A minibinder against a Flavobacterium HAD hydrolase-like protein

A methionine sits midway along a beta strand of the target, a HAD hydrolase-like protein from Flavobacterium sp., with helices on either side. The starting design, an 81-residue minibinder, paired a strand with this one and laid a helix alongside. All structures and binding outcomes here were computed predictions, not measurements.

Target sequence: PNPIIFQHALDLAQAQKENSIMIGDCLEADVQGALDFGIDAVFFNPNKEISPKGIIEINHLLALKNYL

Starting design: QKYENEENPKFRPPDSASLLVVDLPGRRPASEEDVDAIIEAMMIVSELYESGEAEGLSDEEIAALVQRRVPLVRVVFVPAQ

Predicted complex (target, then binder):
Amino acid sequence: PNPIIFQHALDLAQAQKENSIMIGDCLEADVQGALDFGIDAVFFNPNKEISPKGIIEINHLLALKNYL
Amino acid sequence: QKYENEENPKFRPPDSASLLVVDLPGRRPASEEDVDAIIEAMMIVSELYESGEAEGLSDEEIAALVQRRVPLVRVVFVPAQ
Repeated sequence: PNPIIFQHALDLAQAQKENSIMIGDCLEADVQGALDFGIDAVFFNPNKEISPKGIIEINHLLALKNYL
Repeated sequence: QKYENEENPKFRPPDSASLLVVDLPGRRPASEEDVDAIIEAMMIVSELYESGEAEGLSDEEIAALVQRRVPLVRVVFVPAQ
């Protein structure tokens, strides 16, 4: 994933990496891309696809309370 | 088929977009209040798509509706690759 899209999103929101979190359903493009860029990320995985170790994964939104 | 989830009704913003939640005001670790606000914002987005209200709205317009209802957080849609 191109890190420019993450920086562009932060610029649009006038936000910082440290105050942001990515919640995405595409493991490689969204979640791993955000982690590589330095943004905290959560993998939203309602279909229960195989998730790598070390990635925060939730299957439904209320599960966020367990990790954040 | 007009929807992509077998046992989950139309749930979520389009598959091609991810949700970046930004502007957790002045807090490094998320507080319980921050997490509740994130969940509420995502549920509102899902409800807008389920109800059809999101049809015809830009990502910016949807974010504005969410911001008005959950002022603690800001939501920005990031296109998927």

Each mutant was built on the working design, the best so far, and its edits were kept only if predicted binding improved. Edited residues always belong to the binder.

The first mutant was Asn8Ile + Leu20Tyr. Loop residue Asn8 had no steady contact, while strand residue Leu20 packed against target Ala9 and Met22. The edits made no difference to predicted binding. Ile8 found no partner and Tyr20 only grazed target Ile21 and Ile23, suggesting that leucine's packing was dispensable.

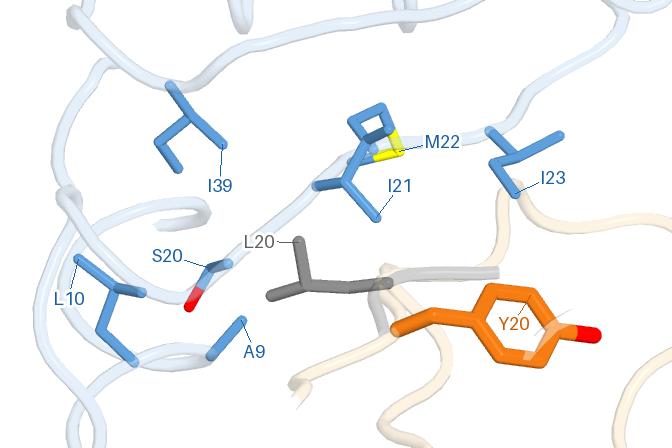
Leu20Tyr near target Ala9, Ile21, Met22 and Ile23, with the old side chain gray, the new one orange and target residues blue. Each close-up shows one of several predicted models, with close polar atoms joined by dashes; the text counts only contacts that most of the models share.

In Arg28Lys + Ile38Thr, loop residue Arg28 had brushed target Glu18, and helix residue Ile38 had brushed target Ile21, Ile23, Leu64 and Leu68. Predicted binding suffered. Lys28 gained a hydrogen bond to target Glu18's backbone and a salt bridge with target Asp40, so the likelier culprit was polar Thr38 among hydrophobic neighbors.

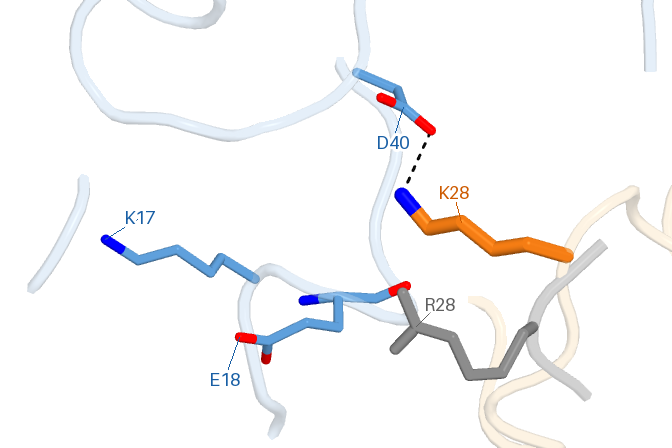
Arg28Lys beside target Lys17, Glu18 and Asp40.

Val35Glu + Val78Ala replaced a helix valine resting on target Leu64, Lys65 and Leu68 and a second-strand valine resting on target Met22. Computed affinity fell. The mutant could not be placed confidently, leaving its contacts unknown. A charge against leucines or the loss of bulk at 78 could have been responsible.

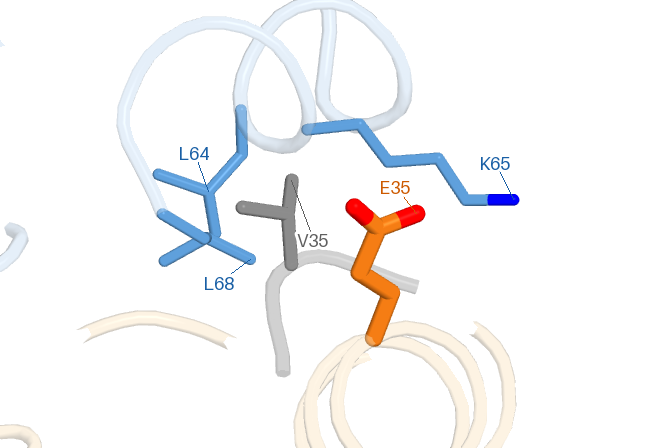
Val35Glu with target Leu64, Lys65 and Leu68.

Next came Leu24Tyr + Ile39Val. Loop residue Leu24 had a backbone hydrogen bond with target Asn19, and helix residue Ile39 lay against target Leu61, Leu62, Leu64 and Lys65. The pair left predicted affinity unchanged. Tyr24 only skimmed target Asn19 and Val39 kept just target Leu64, so a smaller branched hydrophobe apparently sufficed at 39.

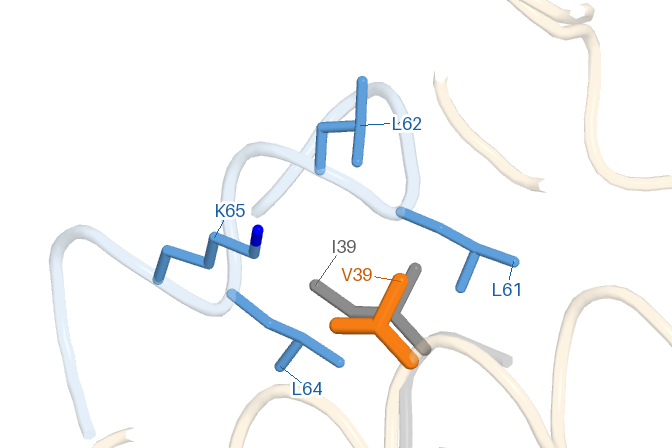
Ile39Val with target Leu61, Leu62, Leu64 and Lys65.

Phe11Leu + Arg12Gln changed a loop where Phe11 touched target Phe44 and Leu61 and Arg12 had no steady partner. Next to the working design, it was predicted to bind equally well. Leu11 met target Ile23 and Phe44, and Gln12 hydrogen-bonded to target Asp25, but lost strand contacts may have offset these.

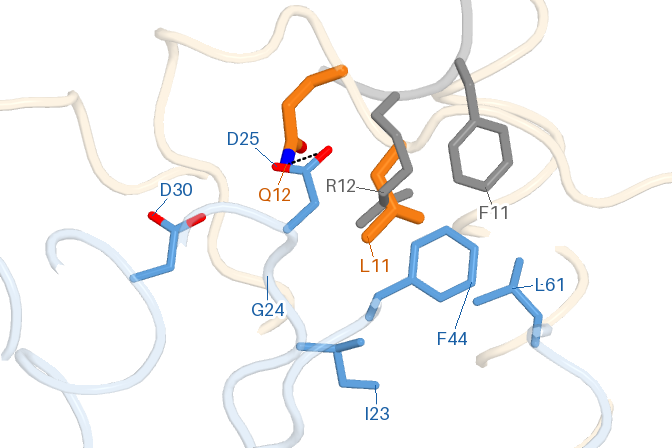
Phe11Leu + Arg12Gln near target Ile23, Asp25, Phe44 and Leu61, with the old binder laid onto the new pose.

Ala17Leu + Arg74Lys involved both strands: Ala17 lacked steady contacts, while Arg74 packed on target Ala13 and hydrogen-bonded to its backbone. For predicted binding, the pair was neutral. Lys74 kept both interactions, as another long hydrogen-bond donor might, and Leu17 added backbone bonding with target Asp25 without evident benefit.

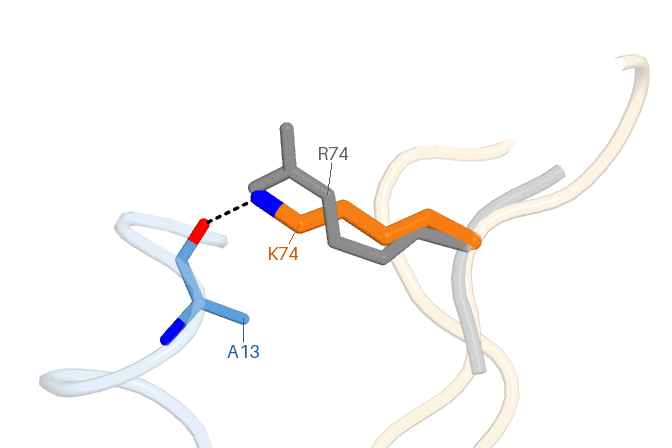
Arg74Lys beside target Ala13.

Arg74Gln + Val76Ser altered that same arginine and a neighboring valine lying on target Ala9 and Ala13. The modelled binder bound no differently. Gln74 made only glancing contact with target Ala13, while Ser76 hydrogen-bonded to target Ala9's backbone. This stretch seemed to tolerate polar replacements.

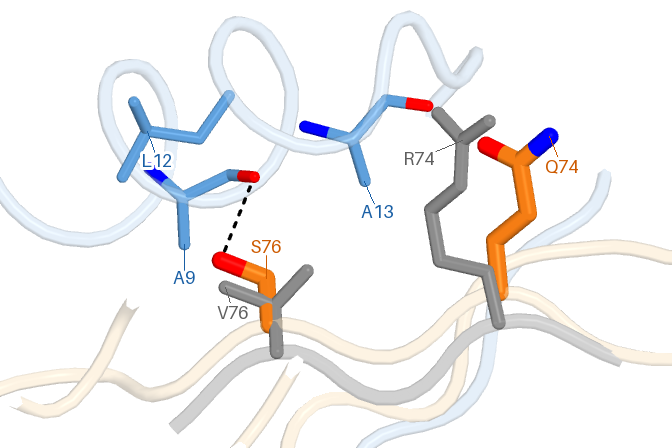
Arg74Gln + Val76Ser with target Ala9, Leu12 and Ala13.

Ser18Arg + Leu19Phe lay on the pairing strand. Ser18 touched target Met22 and hydrogen-bonded to target Asp30, and Leu19 paired with target Ile23's backbone. Predicted binding was unaffected. Both larger residues merely brushed the target, and Arg18 formed no salt bridge with target Asp30, so the added bulk apparently bought nothing.

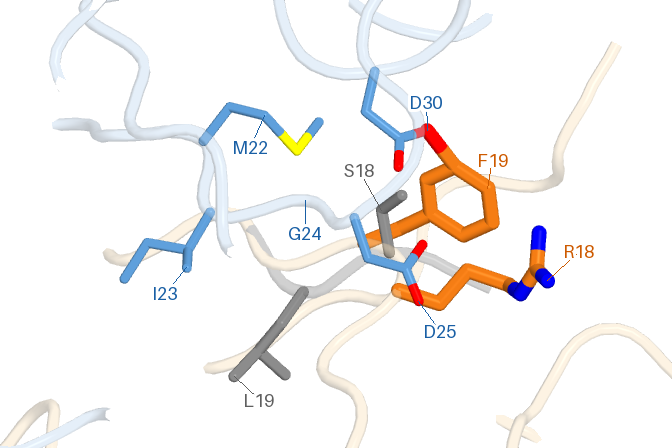
Ser18Arg + Leu19Phe near target Met22, Ile23 and Asp30.

Ser18Asp + Val35Met + Ile39Met changed that serine and the helix residues covering target Leu64 and Lys65. Relative to the working design, computed affinity dropped. Asp18 sat near the like charge of target Asp25, Met35 retained only target Leu68, and Met39 lost target Leu61 and Leu62 while reaching Leu68. Repulsion or poorer helix packing could explain the loss.

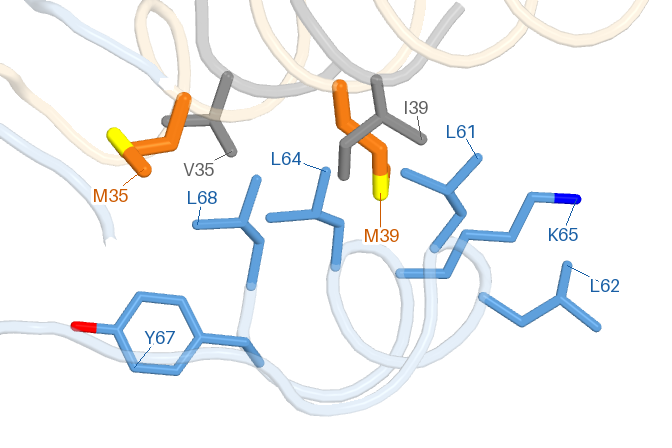
Val35Met + Ile39Met with target Leu61, Leu64, Lys65 and Leu68.

Glu6Pro + Arg27Asp + Ala80Asp changed loop residues, of which only Arg27 touched the target, lightly, at Asn19. These edits kept predicted affinity where it was. None of the replacements made a steady contact, which probably explains their lack of effect.

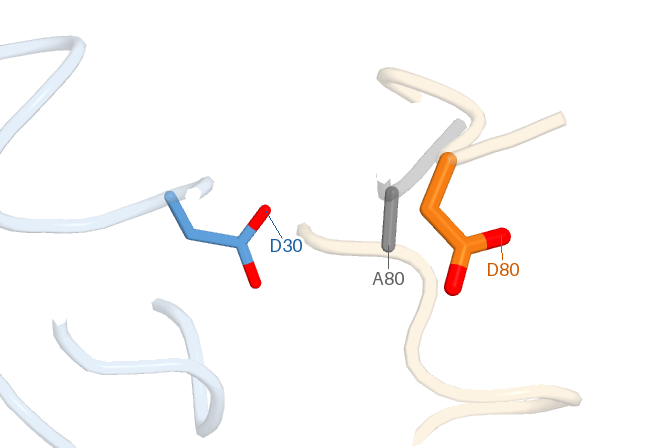
Ala80Asp with target Asp30.

In Val22Gln + Val35Phe, strand residue Val22 had packed on target Ala13, Ala15 and Ser20, and Val35 on target Leu64, Lys65 and Leu68. The mutant was predicted to bind worse than the working design. Gln22 lost target Ala13, Phe35 kept only target Leu68, and backbone bonds to target Asn19 disappeared. Every replacement of Val35 came in a losing mutant, hinting that compactness mattered, though none was tested alone.

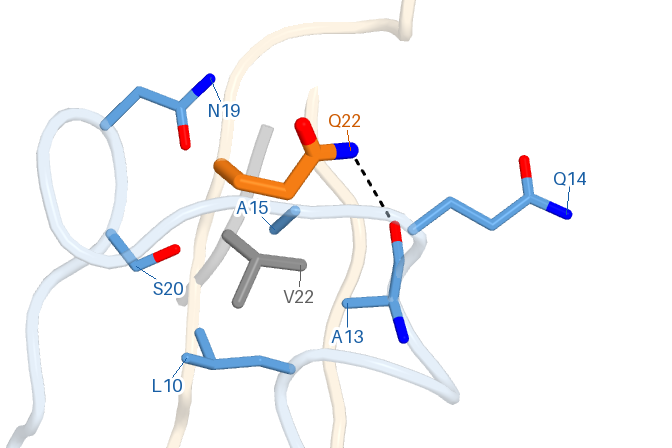
Val22Gln near target Ala13, Ala15, Asn19 and Ser20.

Glu6His + Leu19Lys changed a contact-free loop residue and the leucine paired with target Ile23. The combination was neutral for modelled binding. His6 stayed unengaged, while Lys19 formed a salt bridge with target Asp30. The strand pairing shifted by a residue and Ser18 lost that aspartate, so one interaction probably just replaced another.

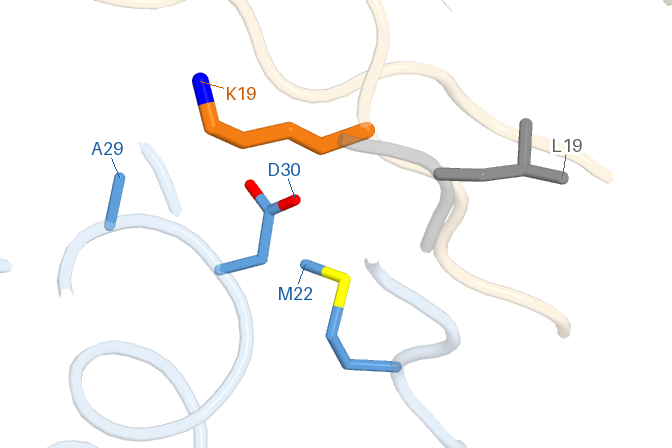
Leu19Lys with target Met22, Ala29 and Asp30, the old binder laid onto the new pose.

Arg12Phe + Leu20Arg + Asp23Glu replaced the unengaged Arg12, the leucine on target Ala9 and Met22, and a strand aspartate backbone-bonded to target Asn19. This made no difference to computed binding. Phe12 packed on target Asp25 and Phe44, Arg20 paired with target Ile23's backbone, and Glu23 met target Ala15. The strand seemed to adapt by shifting.

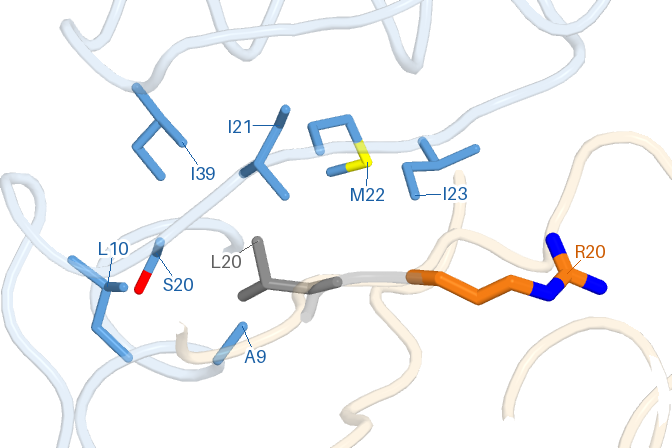
Leu20Arg near target Ala9, Met22 and Ile23.

Asp36Glu + Ile38Val + Met42Gln fell within the helix. Asp36 formed a salt bridge with target Lys65, Ile38 skirted the target's hydrophobic patch, and Met42 packed on target Ile23 and Leu61. Predicted binding suffered badly, and no reliable pose emerged. Putting glutamine's amide against hydrophobic residues was the most drastic change, but the two conservative edits could have contributed.

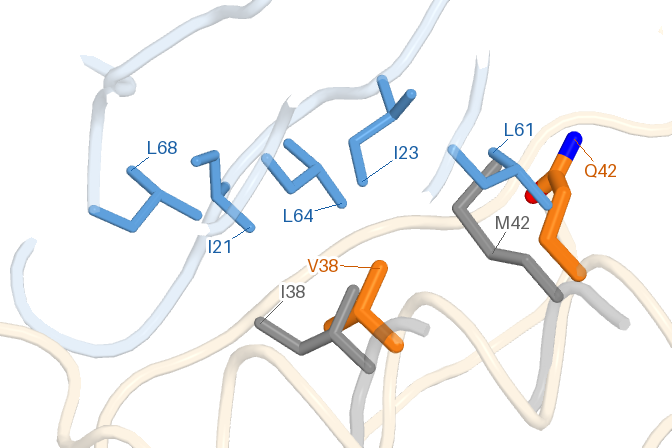
Ile38Val + Met42Gln near target Ile21, Ile23, Leu61 and Leu64, with the mutant laid onto the earlier design's pose.

Leu19Val + Pro25Ser changed the leucine paired with target Ile23 and a loop proline without steady contacts. Computed affinity rose, and this became the working design. Val19 kept the backbone bond and Ser25 found no partner, while binder Asn8 and Phe11 gained contacts. Valine's preference for beta strands may have helped, but the edited residues' contacts did not explain the gain.

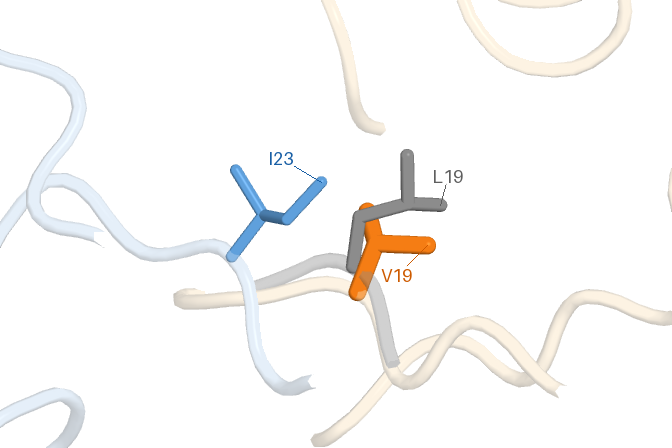
Leu19Val beside target Ile23.

Phe11Ala + Asp15Arg + Ser18Gly followed. Phe11 now lay on target Ile23, Gly24, Asp25 and Phe44, loop residue Asp15 had no steady contact, and Ser18 touched target Met22 and Asp30. The edits raised predicted affinity and were carried forward. Neither Ala11 nor Arg15 held a contact, while Gly18 hydrogen-bonded to target Asp30 through its backbone. Glycine may have allowed a closer approach, or the added positive charge may have suited the target's nearby aspartates.

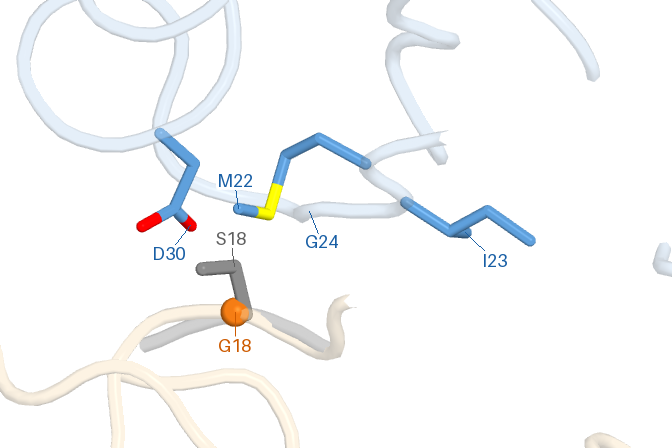
Ser18Gly with target Met22, Ile23, Gly24 and Asp30.

In Ser46Ala + Ala80Ser, helix residue Ser46 had grazed target Leu61, and Ala80, near the C-terminus, had no steady partner. The mutant was predicted to bind better and became the working design. Ala46 still only grazed that leucine, while Ser80 hydrogen-bonded to target Asp30. A hydroxyl can donate to a carboxylate, as the earlier Asp80 could not, although alanine's helix preference may also have helped.

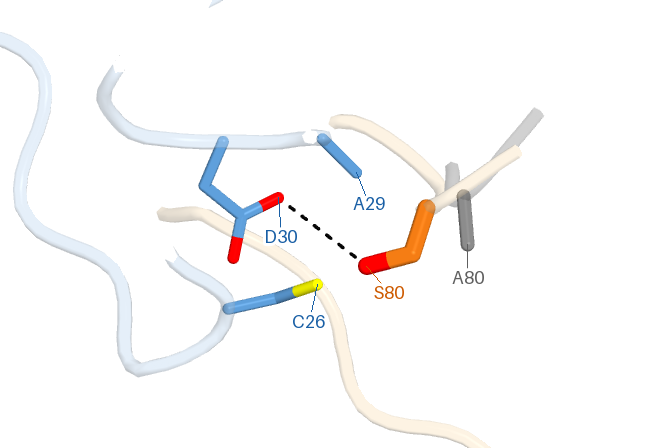
Ala80Ser with target Cys26, Ala29 and Asp30.

Ser16Gly + Ala17Met changed a loop serine hydrogen-bonded to target Asp25 and an alanine just touching target Asp30. For predicted binding, the pair was neutral. Gly16 lost the bond and Met17 only brushed its target neighbors, while binder Arg12 and Pro13 gained packing on target Phe44, possibly compensating.

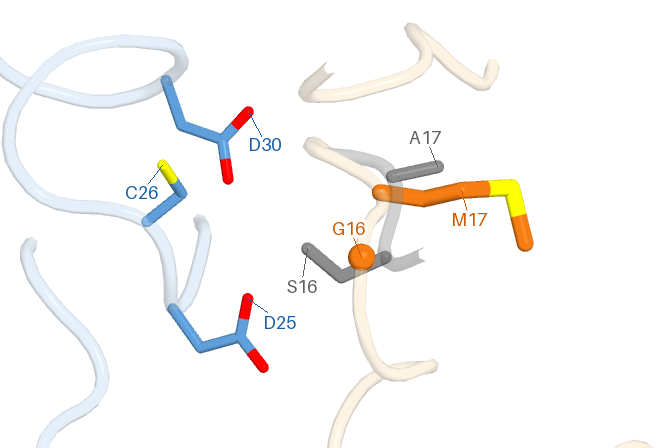
Ser16Gly + Ala17Met near target Asp25, Cys26 and Asp30.

The best design therefore carried Phe11Ala + Asp15Arg + Ser18Gly + Leu19Val + Pro25Ser + Ser46Ala + Ala80Ser. It was predicted to bind far better than the starting design, with a confidently modelled interface.

Final design: QKYENEENPKARPPRSAGVLVVDLSGRRPASEEDVDAIIEAMMIVAELYESGEAEGLSDEEIAALVQRRVPLVRVVFVPSQ

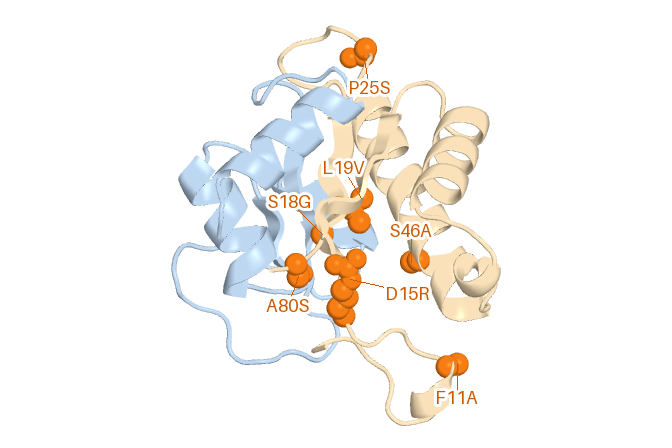
The final complex, with the target pale blue, the binder pale orange and side chains that differ from the start as orange spheres.

The predictions favored a binder strand pairing through positions 19, 21 and 23 with target Ile23, Ile21 and Asn19, with valine at 19 and hydrophobic Leu20 and Val78 over target Met22. On the helix, they favored keeping Val35, Ile38, Ile39 (or valine) and Met42 against target Ile23, Leu61, Leu64 and Leu68, with Asp36 meeting target Lys65. Near target Asp25 and Asp30, they favored small hydrogen-bond donors: Ser80 and the backbone of Gly18. Positions 20, 74 and 76 were forgiving. Since edits always came in groups, these preferences remain inferences, but the predictions argued against polar residues on the helix's hydrophobic face, larger side chains at 35 and a negative charge at 18.